How can a small protein grip a surface where acidic, basic and greasy side chains lie side by side? That is the problem posed by this site, formed mostly by strands, on a pentapeptide repeat-containing protein from Weissella minor. All structures and binding changes here come from computer prediction, not from laboratory measurement.

Target sequence: MKSIQPNDLIYGETYRDCLIADSFLPLHFDNLTFINCTFEQTDFSHSDLLDCHFTNCEFANCSFAESAIYRTQFKRCRLTGTDFSECTFKDSLIDACDARYATFSFSKTSHFTFENTNLSESLLQQMTHHKDLIFDTCDLEGADFTQTNLDGINLANSEFEQLLFSTELMRGCSINAGQAAIMLHLLGIQIQ

Starting binder, 63 residues: MKPEERIYEVNGKKVTADIFKRENGYKVYIVDEDGNNERVAIPTDDEEELLEEVLKHAKELVK

Computed backbone of the complex, before any changes:
Amino acid sequence: MKSIQPNDLIYGETYRDCLIADSFLPLHFDNLTFINCTFEQTDFSHSDLLDCHFTNCEFANCSFAESAIYRTQFKRCRLTGTDFSECTFKDSLIDACDARYATFSFSKTSHFTFENTNLSESLLQQMTHHKDLIFDTCDLEGADFTQTNLDGINLANSEFEQLLFSTELMRGCSINAGQAAIMLHLLGIQIQ
Amino acid sequence: MKPEERIYEVNGKKVTADIFKRENGYKVYIVDEDGNNERVAIPTDDEEELLEEVLKHAKELVK
Repeated sequence: MKSIQPNDLIYGETYRDCLIADSFLPLHFDNLTFINCTFEQTDFSHSDLLDCHFTNCEFANCSFAESAIYRTQFKRCRLTGTDFSECTFKDSLIDACDARYATFSFSKTSHFTFENTNLSESLLQQMTHHKDLIFDTCDLEGADFTQTNLDGINLANSEFEQLLFSTELMRGCSINAGQAAIMLHLLGIQIQ
Repeated sequence: MKPEERIYEVNGKKVTADIFKRENGYKVYIVDEDGNNERVAIPTDDEEELLEEVLKHAKELVK
């Protein structure tokens, strides 16, 4: 496995099966692609990622807290328990990832998509979203949207039986007919 | 690190510039409301020069 220092990364390059050494500093990645790479660093807080692509990378229990993530994709990554709290996401995608127990709480988003992703037991609290926060074919079982405005959020293409949310913030949320009974039950309404 | 956001109106269109500080200058991500976008490196330590270049690129993007 080739070991690479973050300062030696080259704009526009693709790194495959590499070990990325710990910089001990916030990362400033620009137009980089990582495929099957290992990161010694686990604390990426206060980083910025612009035009980056991560495929089949391991980030379980890592922190990106307070980072800027723009035009960046995580595909088939392990994001279990990953901390994305207080991030800004723009034009970004999380696709086919395991993001169970991850937190996105207090993040600001613009044009951000979760697709084919396991978000069960994730924290999505007090998010501020603009221009499409999309959940397409996601597992949202036990996901926590408390204090997130659900106006414009479409849950109809995702799955849940349990969901946490603020009742005063559900106006404008879209669900499918099967989910209607689930939502009434979660609101404490009995269906006979 | 969260970038500095600047919002411009050019020919009636909103243009957003997100300015990322780097050790040797700035990287700027600029997008208009139609989805046109540009990424530009501005190698300066002078804020006045930075903002002049950002505005120039914002105007060019809309055209």

Each variant mutates the working design, the best binder so far, and is compared with it.

How does F20N alter predicted recognition of the target?

Result: Recognition worsens. The binder's Phe20, on strand 2, rests against the target's Asp48, Leu50 and Tyr70. Small, polar asparagine probably covers this patch poorly, though the variant has no reliable pose to confirm it.

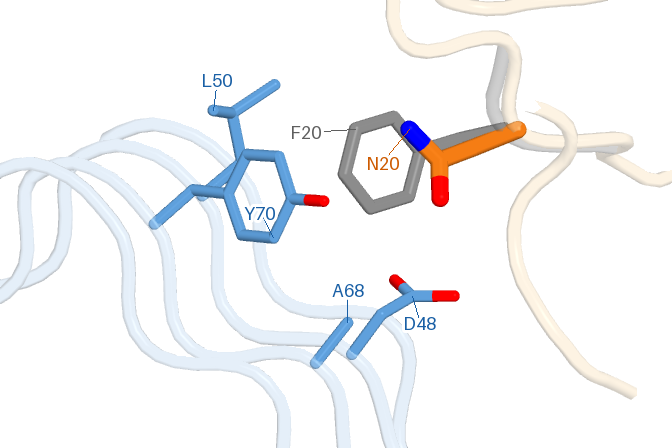
F20N overlaid on the earlier pose, with the old side chain gray, the new one orange, and target Asp48, Leu50, Ala68 and Tyr70 blue. Here and below, any dashes link polar atoms that lie close in one sampled model; the text counts only contacts that most of the models share.

Does the P3R, N37V, R39K variant show enhanced computed affinity?

Result: No, diminished. Originally, the binder's loop residue Pro3 touches target Tyr70, while on strand 4 its Asn37 and Arg39 bond to target Arg71 and to Tyr11, Asp30 and Asp51, respectively. The new pose is uncertain, and no single mutation can be blamed.

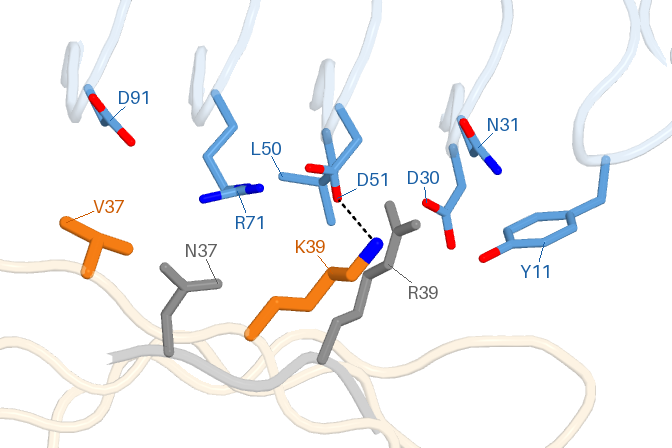
R39K and N37V near target Asp30, Asp51 and Arg71.

Is the R39I variant predicted to bind more strongly?

Result: Yes, much more strongly, and it becomes the working design. Isoleucine gives up arginine's salt bridges to target Asp30 and Asp51 and its hydrogen bond to Tyr11, packing instead against Leu50 and Arg71. A compact hydrophobic group probably suits this spot better than a positive charge close to the target's Arg71.

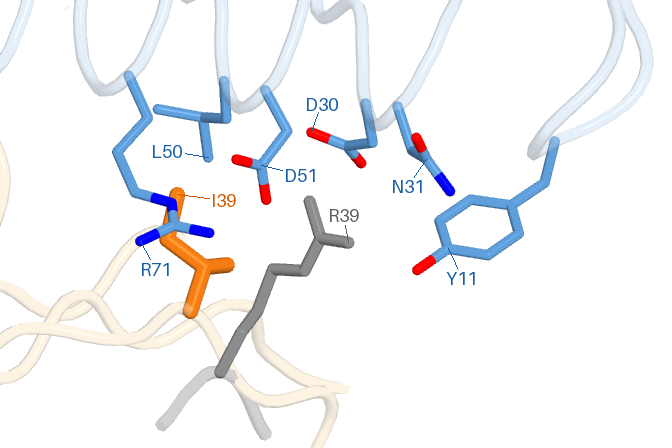
R39I beside target Leu50, Asp51 and Arg71.

Does modelled binding get worse or better with D18W?

Result: Much worse, most likely. The binder's Asp18, on strand 2, hydrogen-bonds to target Tyr70 and forms a salt bridge with Lys90. Tryptophan touches both but makes neither bond, suggesting that bulk cannot replace this polar pairing.

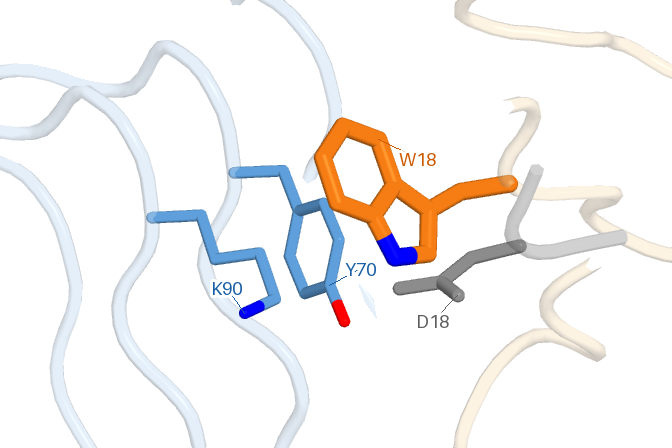
D18W with target Tyr70 and Lys90.

Weaker or stronger in prediction: the binder with D18Y?

Result: Far weaker. No trustworthy pose emerges, but tyrosine, despite its hydroxyl, lacks the negative charge that pairs with target Lys90.

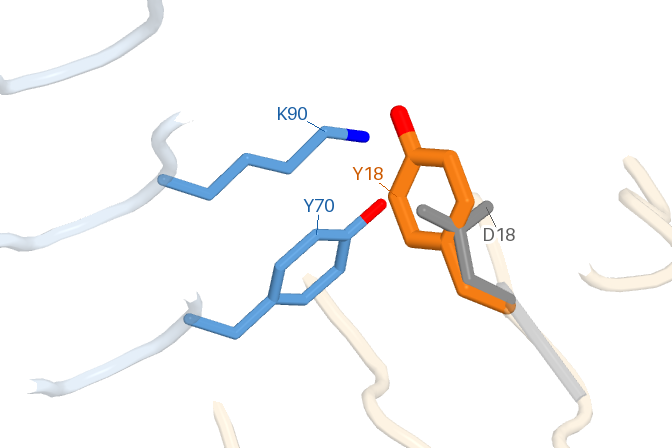
D18Y superimposed on the earlier pose, near target Tyr70 and Lys90.

How does R22F alter modelled recognition?

Result: Recognition is essentially unchanged, and the binder keeps Arg22. This strand 2 residue leans on target His28 and forms salt bridges with Asp30 and Asp48. Phenylalanine substitutes packing against His28, Asp48 and Leu50, while the binder's Lys27 pairs with target Asp30, perhaps compensating.

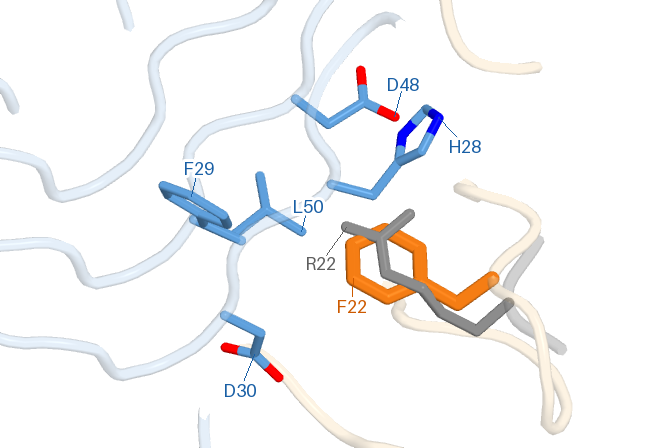
R22F among target His28, Asp30, Asp48 and Leu50.

Does the D18F, F20Y, E33D variant show enhanced predicted affinity?

Result: No, greatly diminished, and its placement is uncertain. The binder loses the Asp18 charge, gains a hydroxyl on its central ring and shortens a loop residue that only grazed target Lys131. Earlier variants make D18F the main suspect, without isolating it.

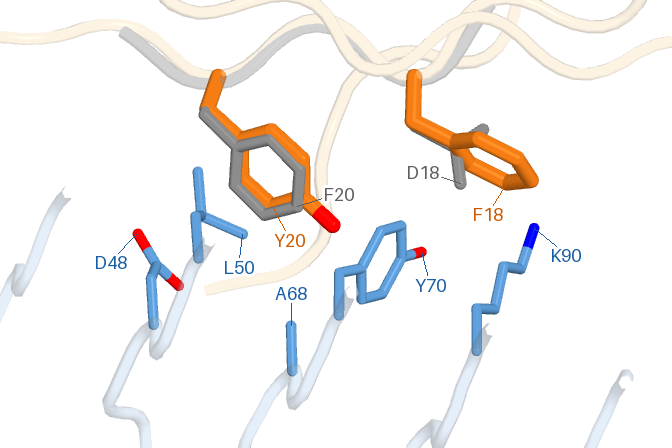
F20Y and D18F mapped onto the earlier pose, near target Leu50, Tyr70 and Lys90.

Is the M1G variant predicted to bind more strongly?

Result: Yes, and M1G is carried forward. The binder's first residue retains its backbone hydrogen bonds to target His46 and Ser47, and swaps packing on Asp48 for another backbone hydrogen bond. Having no side chain may let the terminus settle closer.

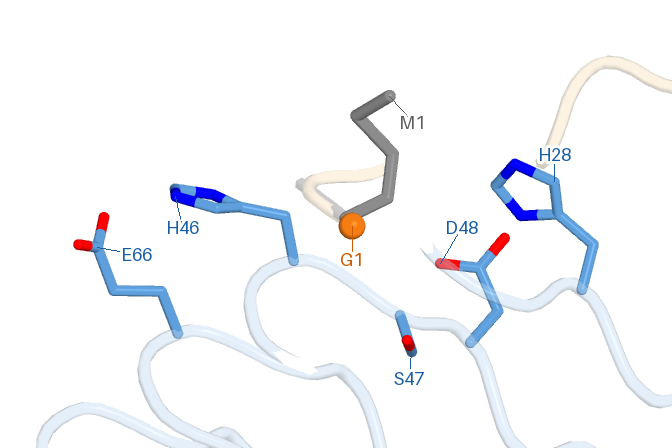
M1G beside target His46, Ser47 and Asp48.

Is binding expected to get worse or better with N24E?

Result: Most likely neither, so it is not kept. This binder loop position makes no lasting target contact as either asparagine or glutamate.

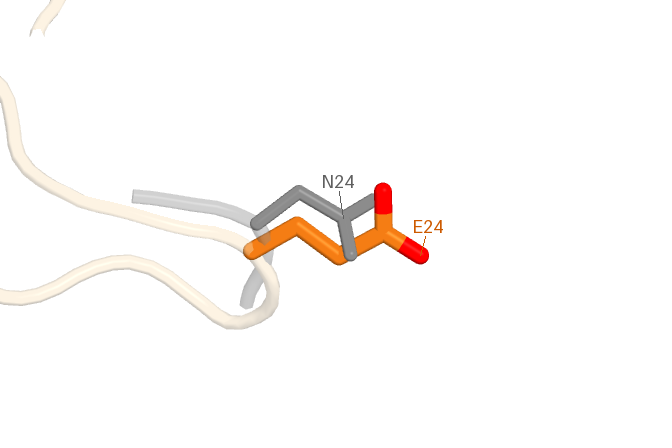
N24E, with no target residue near enough to draw.

Weaker or stronger, as modelled: the binder with F20L, K27P and G35M?

Result: Weaker. The binder's Leu20 lacks the old contact with target Leu50, its Pro27 on strand 3 touches Leu50 instead of Asp30, and its Met35 reaches target His111. Hydrogen bonds to target Asp48 and Asp91 disappear. Proline may disturb the strand, but the causes cannot be separated.

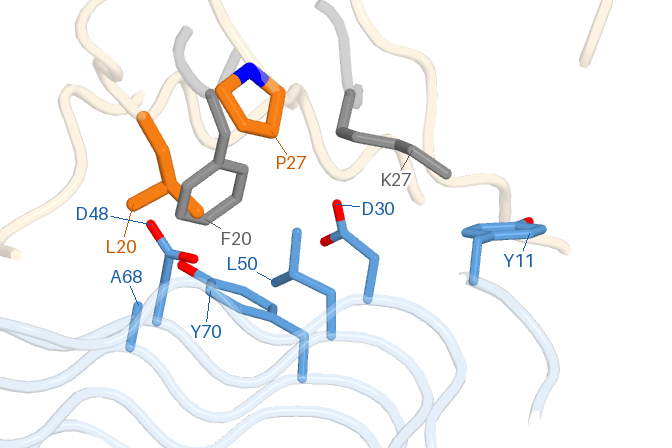
F20L and K27P near target Asp30, Leu50 and Tyr70.

How do T16E, K27A and E52K together alter predicted recognition?

Result: Recognition improves, and all three join the working design. Binder positions 16 (strand 2) and 52 (helix) make no steady target contact before or after, and Ala27 only brushes target Asp30, where lysine packed. The binder's Asn37 gains a backbone hydrogen bond to target Arg71, and its Ile39 now meets target Asp51. Which mutation helps is unresolved.

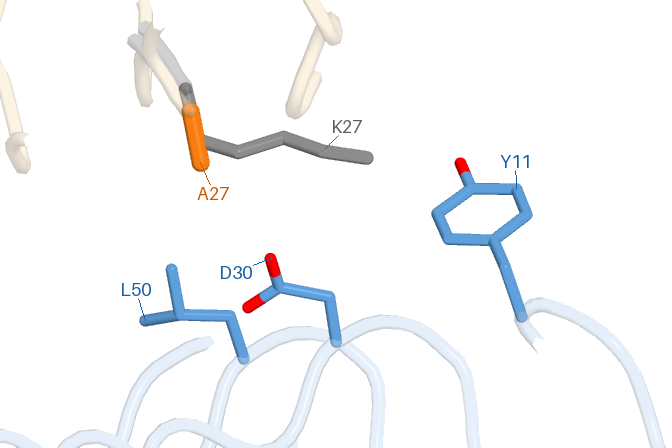
K27A near target Tyr11, Asp30 and Leu50.

Does the G1Q, G35L, N37A variant show enhanced modelled affinity?

Result: No, diminished. The binder's Gln1 loses the backbone bond to target Ser47, and its Ala37 gives up asparagine's hydrogen bonds to target Arg71 and Asp91. Its Leu35 adds packing against target His111, apparently too little to offset the combined losses.

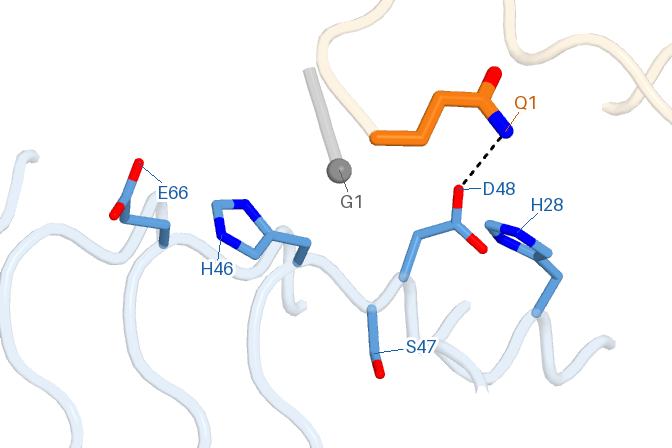
G1Q beside target His46, Ser47 and Asp48.

Is the G1W variant predicted to bind more strongly?

Result: No, more weakly. Tryptophan only skims target His28, His46 and Asp48, and glycine's backbone hydrogen bonds vanish. The large ring probably holds the terminus away.

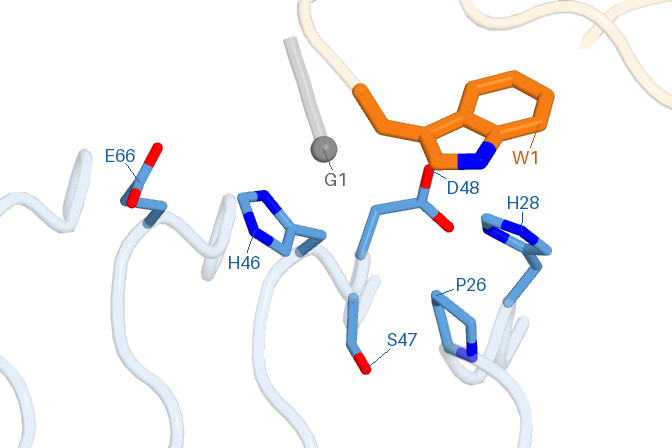
G1W near target His28, His46 and Asp48.

Does computed binding get worse or better with D18T, R22N and E38R?

Result: Much worse, most likely. The binder's Thr18 and Asn22 cannot maintain the salt bridges to target Lys90, Asp30 and Asp48, while its position 38 remains marginal beside target Arg71. The binder shifts and loses its terminal hydrogen bonds, plausibly because two charged anchors go at once.

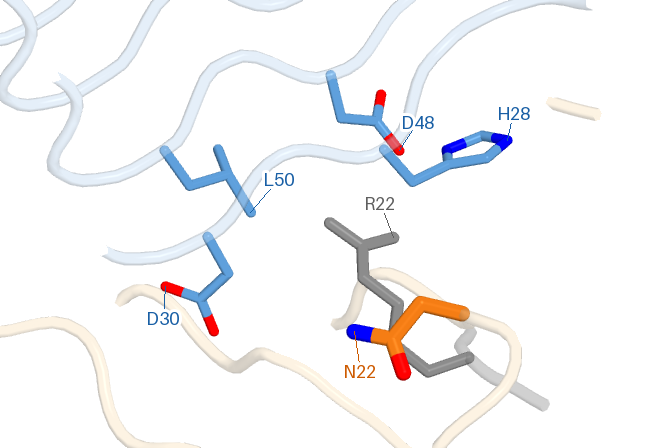
R22N near target His28, Asp30 and Asp48.

Weaker or stronger in prediction: the binder with I39P?

Result: Far weaker. Proline still touches target Asp51 and Arg71 but loses Leu50, and the binder's Tyr29 and Asn37 lose contacts with target Asp91. Lacking a backbone NH, proline may also distort strand 4.

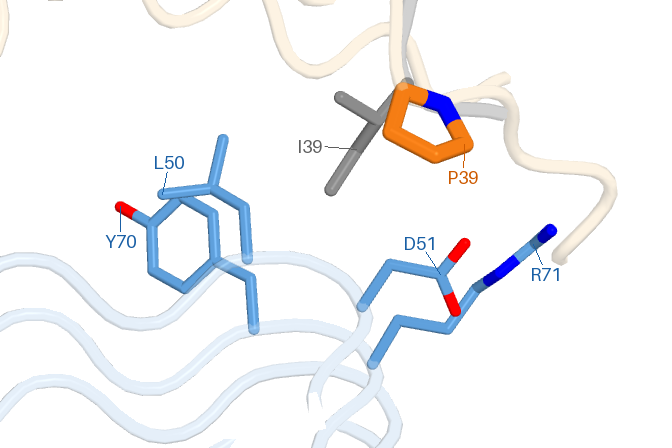
I39P beside target Leu50, Asp51 and Arg71.

How does F20L alone alter computed recognition?

Result: Recognition is about the same, so the binder's Phe20 stays. Leucine covers target Asp48, Leu50 and Ala68, though not Tyr70. Given the asparagine result, hydrophobic character seems to matter more here than a ring.

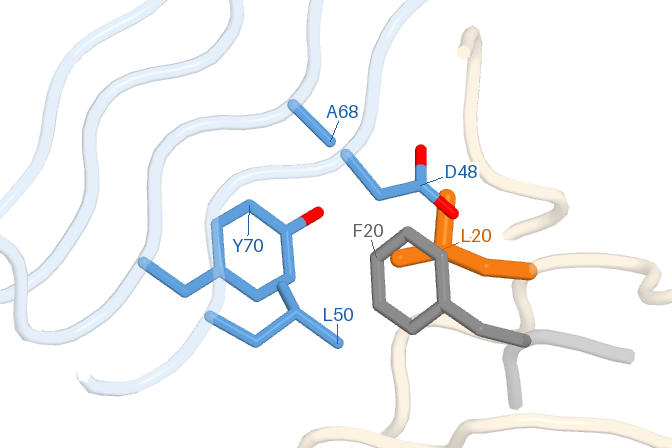
F20L with target Asp48, Leu50, Ala68 and Tyr70.

Does the Y29F variant show enhanced predicted affinity?

Result: No, diminished. The binder's Tyr29, on strand 3, lies against target Tyr70, Arg71 and Lys90 and hydrogen-bonds to Asp91. Phenylalanine keeps that packing but loses Asp91, which points to the hydroxyl's value.

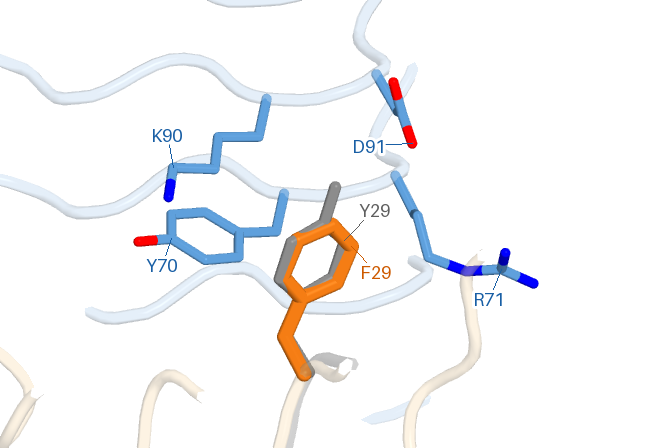
Y29F among target Tyr70, Arg71, Lys90 and Asp91.

Is the Y29W, N37H, I39M variant predicted to bind more strongly?

Result: No, far more weakly. The binder's Trp29 and His37 lose the hydrogen bonds to target Asp91 and Arg71, and its Met39 touches only target Leu50. These replacements seem to fit the polar cluster poorly, though their individual costs are unknown.

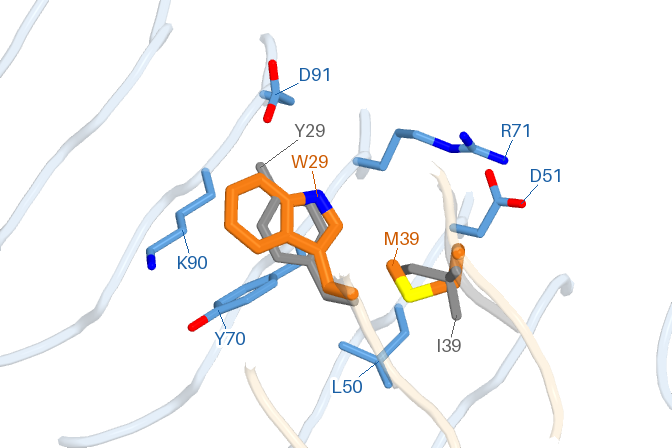
Y29W and I39M near target Leu50, Arg71 and Asp91.

The best design carries M1G, T16E, K27A, R39I and E52K. It has a confidently modelled interface and is predicted to bind far better than the starting binder.

Final sequence: GKPEERIYEVNGKKVEADIFKRENGYAVYIVDEDGNNEIVAIPTDDEEELLKEVLKHAKELVK

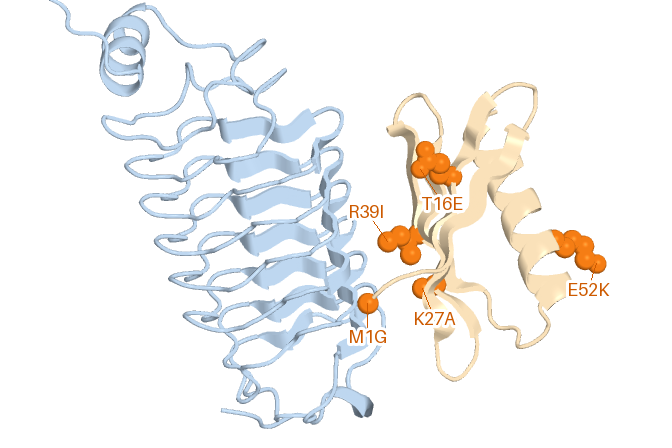
The final complex, with the target pale blue, the binder pale orange and the mutated side chains as orange spheres.

For this target, the predictions favor a hydrophobic center surrounded by well-placed polar groups. The center is binder Ile39 with phenylalanine or leucine at position 20, both covering target Leu50. Around it, they favor binder Asp18 facing target Tyr70 and Lys90, binder Tyr29 bonding to target Asp91, and binder Gly1 offering its backbone to target His46, Ser47 and Asp48. The binder's Asn37 also appears useful against target Arg71 and Asp91, although it is never mutated alone, and its position 22 accepts arginine or phenylalanine.

In the binder, the predictions argue against aromatic rings at position 18, asparagine at 20, a bulky first residue, arginine or proline at 39, and removing the hydroxyl at 29.